What makes a minibinder fit this sigma-70 family sigma factor?

Start with the histidine in the middle of this site. Its aromatic ring can stack, take part in hydrogen bonds or carry a positive charge, and it sits among arginines and lysines. The target is a sigma-70 family RNA polymerase sigma factor from Phascolarctobacterium, possibly only one domain of it. Sigma factors guide RNA polymerase to promoters. The structures and the effects below are all computed; none of them comes from an experiment.

Target sequence: MTDYLRKAEIVLKNYSLLRESLRHINHRISKLTMMGAPKTLTALDVSAVSGTGRMTTEAILAEMADKQAEKAATIQTIHDIEQALAAVEERKECEDYRKLLIMWYVDELGKEQIISILGYSSRQSIYSHRHKALRKFAVAYFGAKAMELEKQ

Starting binder, 75 residues: MEEEIKKRIERLIEEADKMGEKVDPEAFGDRILAIVDKNKLSKEDVEEVIEILKRYKNPRFDIAIELLEDYAEDL

Predicted starting complex, target first:
């Protein structure tokens, strides 16, 4: 319970890594597809047909199933993060909270840059708003267990 | 840290500890951070305030500690 803010920070910091991972998963799926089933046999496709892959058909199909499951899970996690970020901006006074979390954790901008871009009047305000935004994110992302955070 | 500022901070912490459940953790954290920022306390001074807060072992100070830790990291 008490570590839900730390967990939320980790989730946000890992967002870019999740999107990178999705690109790598998609690349591997494309490669497995080429190894398993060339669409036609032409002079241009001879290398794909020759079975230059070192894996058995059974191994190719098993890895494809694993990668499709990994892809689905990764997409769901990215979606959950994006939904929680959208939920942080429910009210007018919170309209910059999503941008603040993205600039702080995803883009990793310097605090003076964030203050300048978002027009904060004091340095203290950015830390107060970040903390409020992160608590809202944690509740949206982790649900009822994070509700104890808001009671503090 | 100037002794007057230190005494003010220590008094606020002691009063907040005595108030127990009446303390709004976010308002208290904002107030401590505002004093720290307005008086331009050094990283060492901010870390001293953090250690004072931690000694109380009061969960209502957790937000103040988190705010100050983030603030000090950028000093």
């Amino acid at each position: 319970m008490t570590d839900y803010l730390r967990k939320a920070e980790i989730v946000l910091k890992n967002y870019s890594l999740l999107r990178e991972s999705l690109r790598h998963i998609n690349h591997r799926i494309s490669k497995l597809t080429m190894m398993g089933a060339p669409k036609t046999l032409t002079a241009l496709d001879v290398s794909a047909v020759s079975g230059t892959g070192r894996m058995t058909t059974e191994a190719i199909l098993a890895e494809m199933a694993d990668k499709q499951a990994e892809k689905a899970a990764t997409i769901q996690t990215i979606h959950d993060i994006e939904q929680a970020l959208a939920a942080v901006e429910e009210r007018k006074e919170c309209e910059d909270y999503r941008k603040l979390l993205i600039m702080w954790y995803v883009d990793e901008l310097g605090k003076e840059q964030i203050i300048s871009i978002l027009g904060y009047s004091s340095r203290q305000s950015i830390y107060s708003h970040r903390h409020k935004a992160l608590r809202k994110f944690a509740v949206a992302y982790f649900g009822a267990k994070a509700m104890e955070l808001e009671k503090q | 840290m100037e002794e007057e500022i230190k005494k003010r901070i220590e008094r606020l912490i002691e009063e907040a500890d005595k108030m127990g459940e009446k303390v709004d953790p976010e308002a208290f954290g904002d107030r401590i951070l505002a004093i720290v920022d307005k008086n331009k306390l050094s990283k060492e001074d901010v870390e001293e305030v953090i250690e004072i807060l931690k000694r109380y072992k009061n969960p209502r100070f957790d937000i103040a500690i988190e705010l100050l830790e983030d603030y000090a990291e950028d000093l």

That histidine is His131 of the target. In the starting model the binder lays two helices over the site. Helix 2 brings Pro25, Glu26, Asp30, Leu33 and Asp37 to the target's Gln124, Ser128, Lys132 and Gln152. Helix 4 brings Ile63, Glu66, Leu67, Asp70, Tyr71 and Asp74 to Lys111, Tyr127, Arg130 and His131.

The first variant is E66F. Glu66, on helix 4, hydrogen-bonds to the target's His131 and lies against it. The predicted effect of the swap is positive, so Phe66 joins the working design. It now covers Leu5, Arg6, Arg130 and His131, while the binder's Glu69 and Asp70 gain salt bridges with Arg6. A likely reason is that a nonpolar ring uses this mixed surface more fully than a carboxylate.

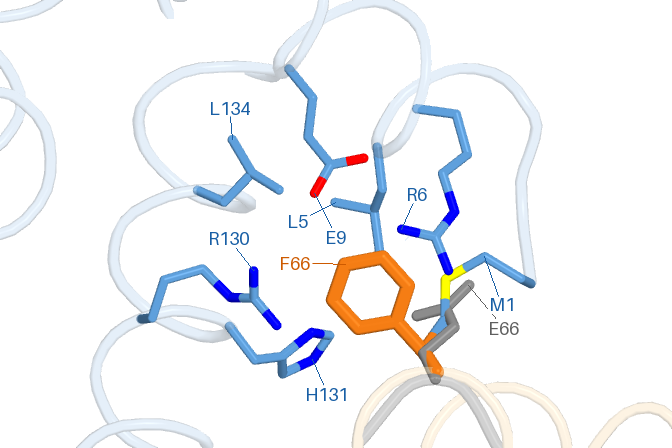
Close-up of E66F, with the old side chain in gray, the new one in orange and target residues including Leu5, Arg6, Arg130 and His131 in blue. These views use one predicted model apiece and draw its polar contacts as dashes; some don't hold up in repeat predictions, and the text doesn't count them.

Next comes F66W/L67I. Phe66 has the contacts just described, and its neighbor Leu67 rests against the target's Tyr127 and His131. Here the predicted effect is negative, and the working design stays as it was. Trp66 reaches Thr2, Glu9 and Leu134 but leaves Arg130, Ile67 loses Tyr127, and both new salt bridges to Arg6 disappear. Losing those charge pairs may matter, though the two swaps can't be separated.

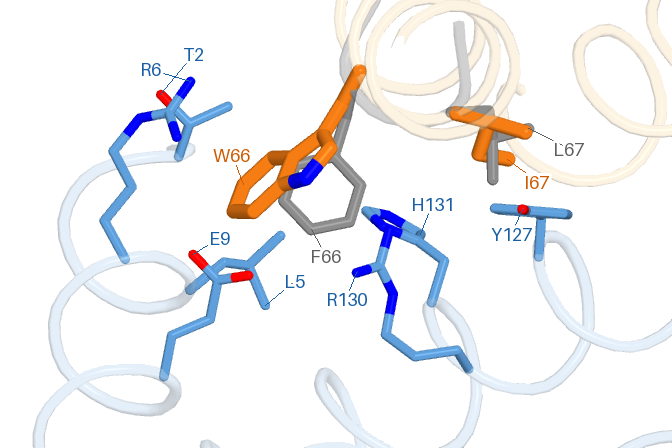
Close-up of F66W/L67I beside target residues including Leu5, Arg6, Tyr127 and His131.

D37W/L75F changes the end of helix 2 and the binder's last residue. Asp37 hydrogen-bonds to the backbone of the target's Gln124 and lies against that residue; Leu75 has no steady contact. The predicted effect is strongly negative, and the variant is dropped. Trp37 only grazes Arg123 and Gln124, and Phe75 finds nothing to hold. The lost hydrogen bond is a plausible cause.

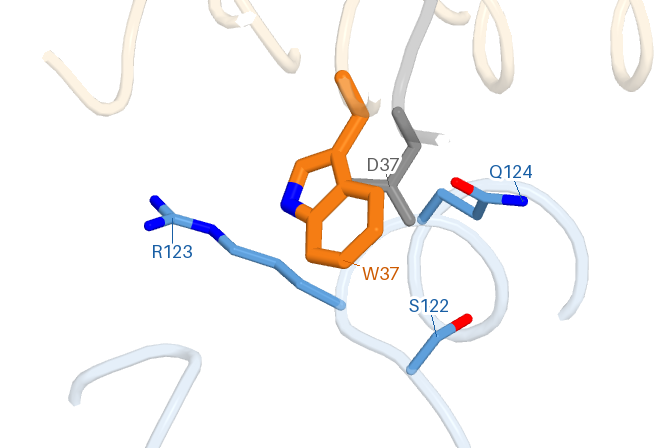
Close-up of D37W from the D37W/L75F variant, with the target's Ser122, Arg123 and Gln124.

D37W on its own leaves Leu75 in place. The old residue is the same Asp37, bonded to the backbone of Gln124. Again the predicted effect is negative, though less severely, and Asp37 stays. Trp37 makes fuller contact with Arg123 and Gln124 this time, yet the hydrogen bond is still gone. Contact from a bulky ring apparently doesn't replace it.

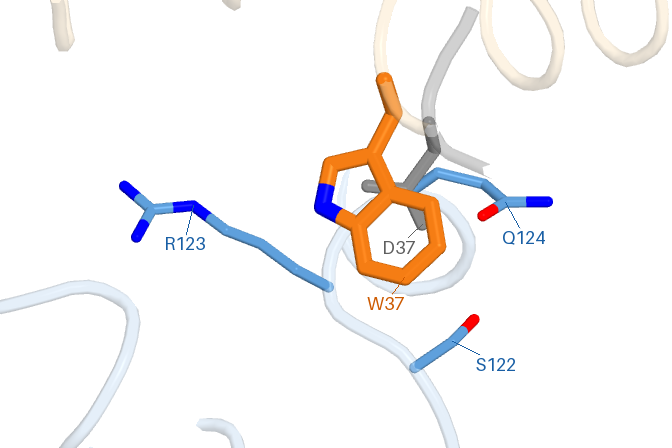
Close-up of the single swap D37W near the target's Ser122, Arg123 and Gln124.

In L67T/L75F, the helix 4 leucine that touches the target's Tyr127 and His131 becomes a small, partly polar residue, and the contact-free Leu75 becomes an aromatic one. The predicted effect is negative; neither swap is kept. Thr67 brushes Tyr127, Arg130 and His131, and Phe75 has only a glancing touch on Arg123. Less nonpolar surface at position 67 probably contributes.

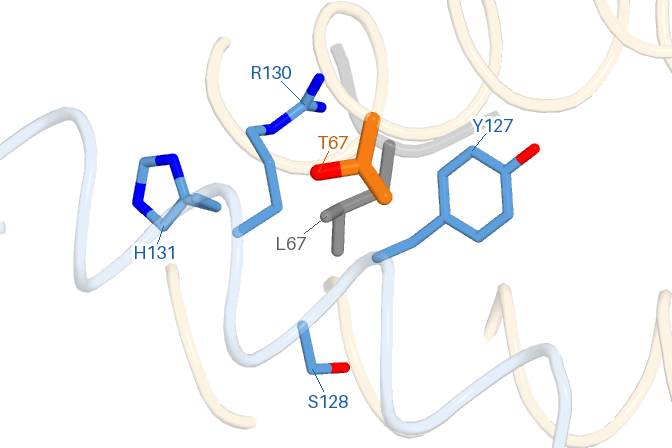
Close-up of L67T from the L67T/L75F variant, with the target's Tyr127, Ser128, Arg130 and His131.

L67W goes the other way in size at that position, starting from the same Leu67 contacts with Tyr127 and His131. This too has a negative predicted effect, so Leu67 remains. Trp67 keeps both neighbors, adds Ser128 and even hydrogen-bonds to His131, but the binder's Asp74 no longer lies against Tyr127. The larger side chain may be crowding its surroundings.

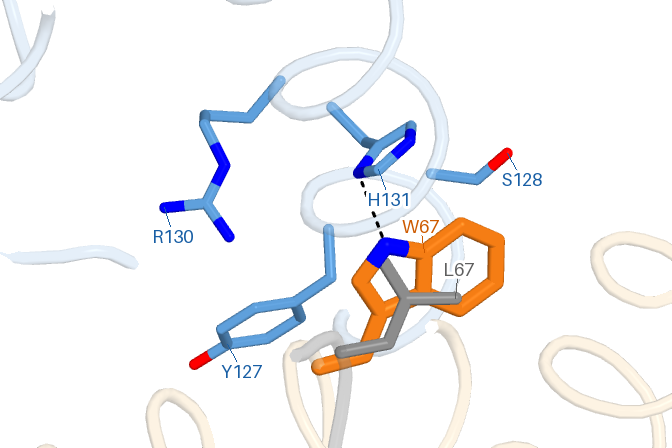
Close-up of L67W with the target's Tyr127, Ser128, Arg130 and His131.

F66W/D74E returns to position 66 and adds a swap near the end of helix 4. Phe66 covers Leu5, Arg6, Arg130 and His131; Asp74 pairs with the target's Lys111 and hydrogen-bonds to Tyr127. The predicted effect is negative, and the working design is unchanged. Trp66 now meets Leu5, Glu9 and Leu134 only, and Glu74 keeps Lys111 but loses Tyr127. The salt bridges from Glu69 and Asp70 to Arg6 vanish as well, which may be part of the cost.

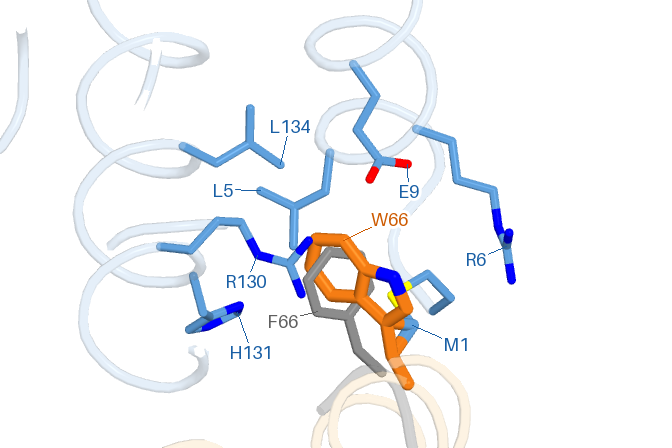
Close-up of F66W from the F66W/D74E variant, beside target residues including Leu5, Glu9, Arg130 and Leu134.

L33E puts a charge in the middle of helix 2, where Leu33 rests against the target's Gln124 and Tyr127. The predicted effect is strongly negative, and Leu33 is retained. The model can't place Glu33 with any confidence. A charged group is probably a poor substitute for a nonpolar one beside the tyrosine.

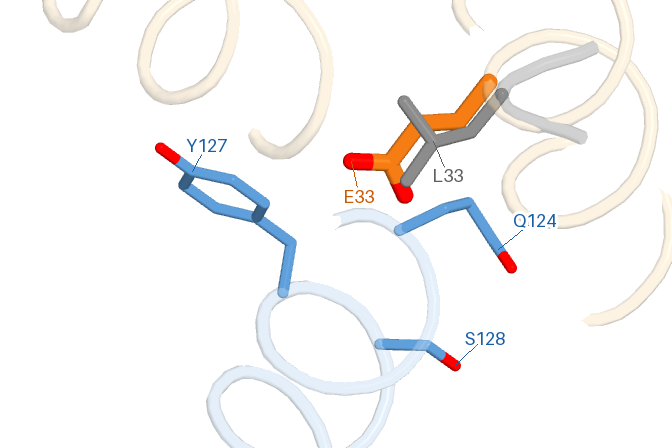
Close-up of L33E with the target's Gln124, Tyr127 and Ser128.

E26D/R60N/D70G makes three swaps. Glu26, on helix 2, has a salt bridge with the target's Arg135 and touches His131 and Lys132. Arg60 has no steady contact. Asp70 pairs with Arg6 and Arg130 but sits close to Glu9, another negative charge. The predicted effect is positive, and all three swaps are carried forward. Asp26 keeps the bridge to Arg135, Asn60 still touches nothing, and Gly70 only skims Tyr127 and Arg130. Relief from the repulsion at Glu9 may outweigh the lost pairs, but no variant isolates any of the three.

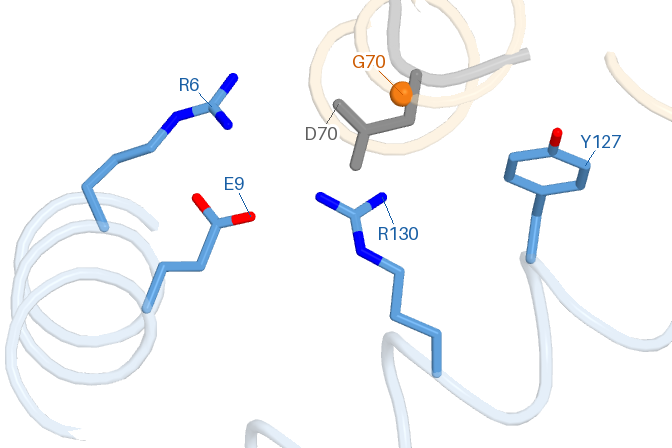
Close-up of D70G from the E26D/R60N/D70G variant, with the target's Arg6, Glu9, Tyr127 and Arg130.

A34H/D37W works along helix 2. Ala34 just touches the target's Gln124, and Asp37 hydrogen-bonds to that residue's backbone. The predicted effect is strongly negative, and both old residues stay. His34 does gain a hydrogen bond and closer contact with Gln124, and Trp37 lies against it too. Losing the bond from Asp37 is again a plausible cost, one the new histidine doesn't appear to repay.

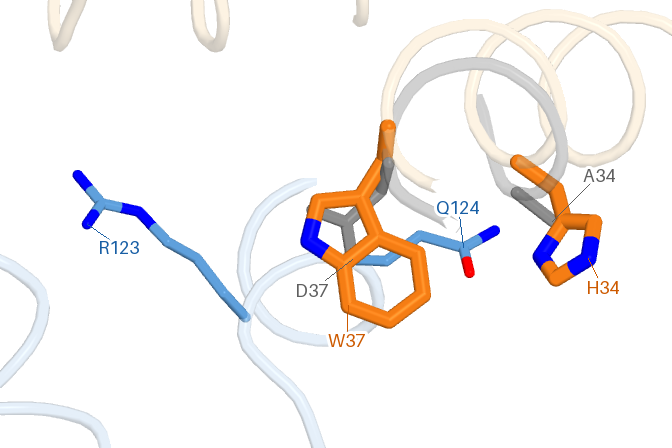
Close-up of A34H/D37W with the target's Arg123 and Gln124.

A34Y/I63K pairs the lightly used Ala34 with Ile63, a helix 4 residue resting on the target's His131. The predicted effect is negative, and the variant goes no further. Tyr34 does no more than Ala34 did, Lys63 still lies on His131, and the salt bridge from Asp26 to Arg135 is lost. Lysine adds positive charge to an already basic area, which may be unfavorable.

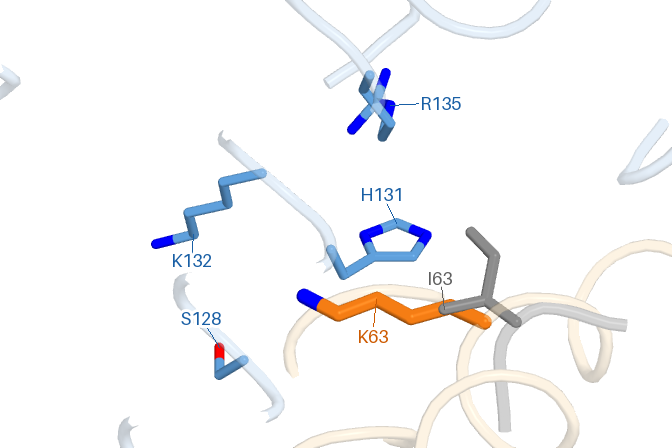
Close-up of I63K from the A34Y/I63K variant, with the target's Ser128, His131, Lys132 and Arg135.

D37R/E69Q alters two acids: Asp37, bonded to the backbone of Gln124, and Glu69, on helix 4, in a salt bridge with Arg6. The predicted effect is strongly negative, and both acids stay. Arg37 merely grazes Ser125, while Gln69 makes a hydrogen bond to Arg6 without the opposite charge. Both losses could contribute.

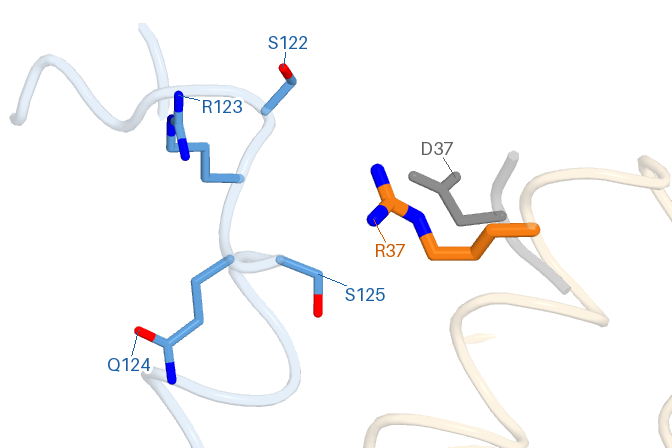
Close-up of D37R from the D37R/E69Q variant, with the target's Ser122, Arg123, Gln124 and Ser125.

F66E puts the original glutamate back into the working design, where Phe66 now spans Leu5, Arg6, Glu9, Arg130, His131 and Leu134. The predicted effect is strongly negative, so Phe66 stays. Glu66 touches Met1 and hydrogen-bonds to His131 and the backbone of Thr2, but the salt bridge from Glu69 to Arg6 is lost. Those polar contacts probably don't make up for the broad nonpolar one.

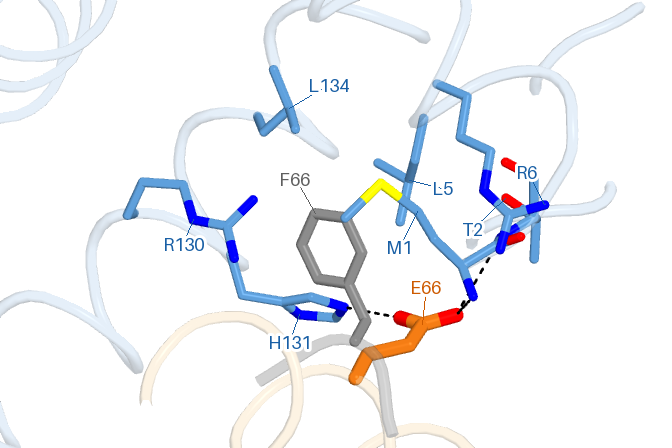
Close-up of F66E beside target residues including Met1, Thr2, Leu5 and His131.

I63Y/E69R enlarges the residue on His131 and reverses the charge of the one paired with Arg6. The predicted effect is strongly negative, and neither swap is kept. Tyr63 still rests on His131, but Arg69 sits near Arg6, positive against positive. Asp26 loses Arg135, Asp30 loses its hydrogen bond to Ser128, and Asp37 loses its packing against Gln124. Repulsion at Arg6 is a reasonable suspect.

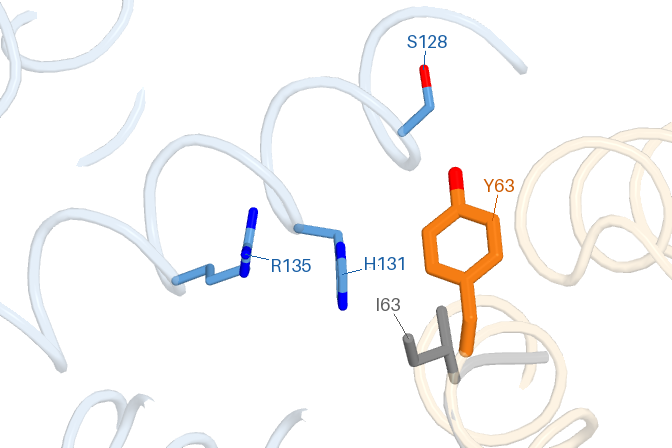
Close-up of I63Y from the I63Y/E69R variant, with the target's Ser128, His131 and Arg135.

F66L keeps position 66 nonpolar but removes the ring that covers the six target residues from Leu5 to Leu134. The predicted effect is strongly negative, and Phe66 remains. Leu66 has only light contact with Leu5, Arg6, Arg130 and His131, although the binder's Leu33 gains Tyr127. The smaller, non-aromatic side chain probably leaves too much of this surface uncovered.

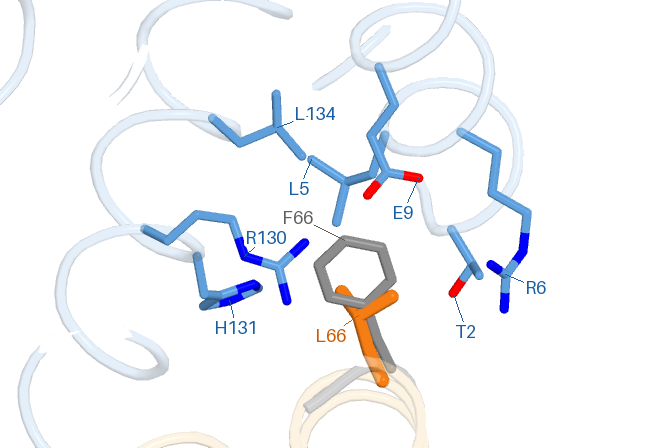
Close-up of F66L beside target residues including Leu5, Arg6, His131 and Leu134.

D17K/I63V joins a helix 1 residue with no steady target contact to the helix 4 isoleucine on His131. The predicted effect is positive, and both swaps enter the working design. Lys17 still touches nothing, and Val63 rests on His131 just as Ile63 did. The contacts don't explain the gain, nor which swap brings it.

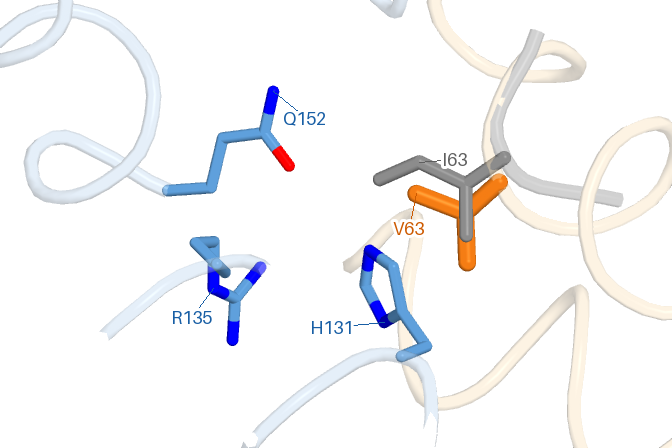
Close-up of I63V from the D17K/I63V variant, with the target's His131, Arg135 and Gln152.

D26I/L33G removes the acid paired with the target's Arg135 and the leucine lying against Gln124. The predicted effect is strongly negative, and the working design stands. Ile26 moves onto His131, Gly33 hardly meets Gln124, and Leu67 loses His131. The backbone of Asp74 gains a hydrogen bond to Arg123. Losing both a charge pair and a nonpolar side chain is the likely problem.

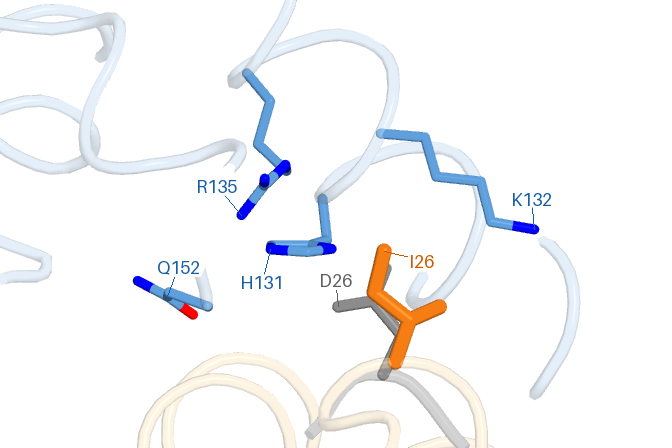
Close-up of D26I from the D26I/L33G variant, with the target's His131, Lys132, Arg135 and Gln152.

The best design overall is therefore the one carrying D17K, E26D, R60N, I63V, E66F and D70G. Against the starting design, its predicted effect is strongly positive, and its interface is modelled with confidence.

Final binder: MEEEIKKRIERLIEEAKKMGEKVDPDAFGDRILAIVDKNKLSKEDVEEVIEILKRYKNPNFDVAIFLLEGYAEDL

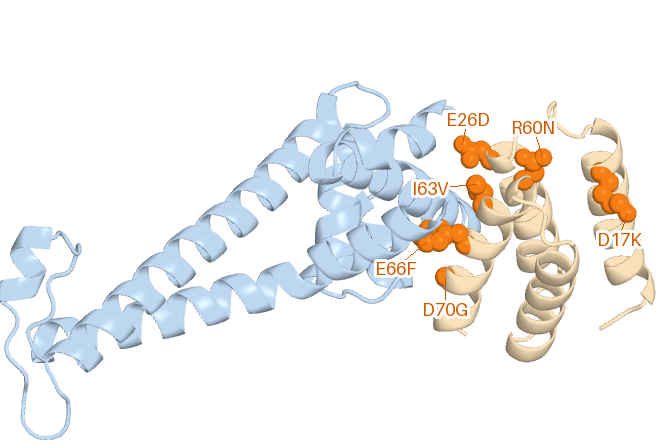
The whole final complex, with the target in pale blue, the binder in pale orange and the side chains that differ from the start as orange spheres.

What does this target want from a binder? The predictions favor a phenylalanine at position 66, spread over Leu5, Arg6, Glu9, Arg130, His131 and Leu134. Glutamate and leucine are each predicted to be much worse there as single swaps, and tryptophan does worse in both pairings tried. Leucine is favored at 67, where tryptophan alone is negative, and at 33, where glutamate alone is strongly so. At 63, a modest nonpolar residue suits His131; lysine and tyrosine fare worse, though only alongside other swaps.

Around that nonpolar center, the predictions favor well-placed acids. Asp37 is best kept at Gln124, since tryptophan costs affinity in the model even alone. Asp26 facing Arg135, Glu69 facing Arg6 and Asp74 facing Lys111 and Tyr127 also look worth keeping, but those positions were changed only in combination. Positive charge near Arg6 and around His131 looks best avoided, and an acid close to Glu9 may be a liability, again on evidence from combined swaps. Above all, don't count contacts alone: several bulky or polar replacements gain new ones and are still predicted to be worse.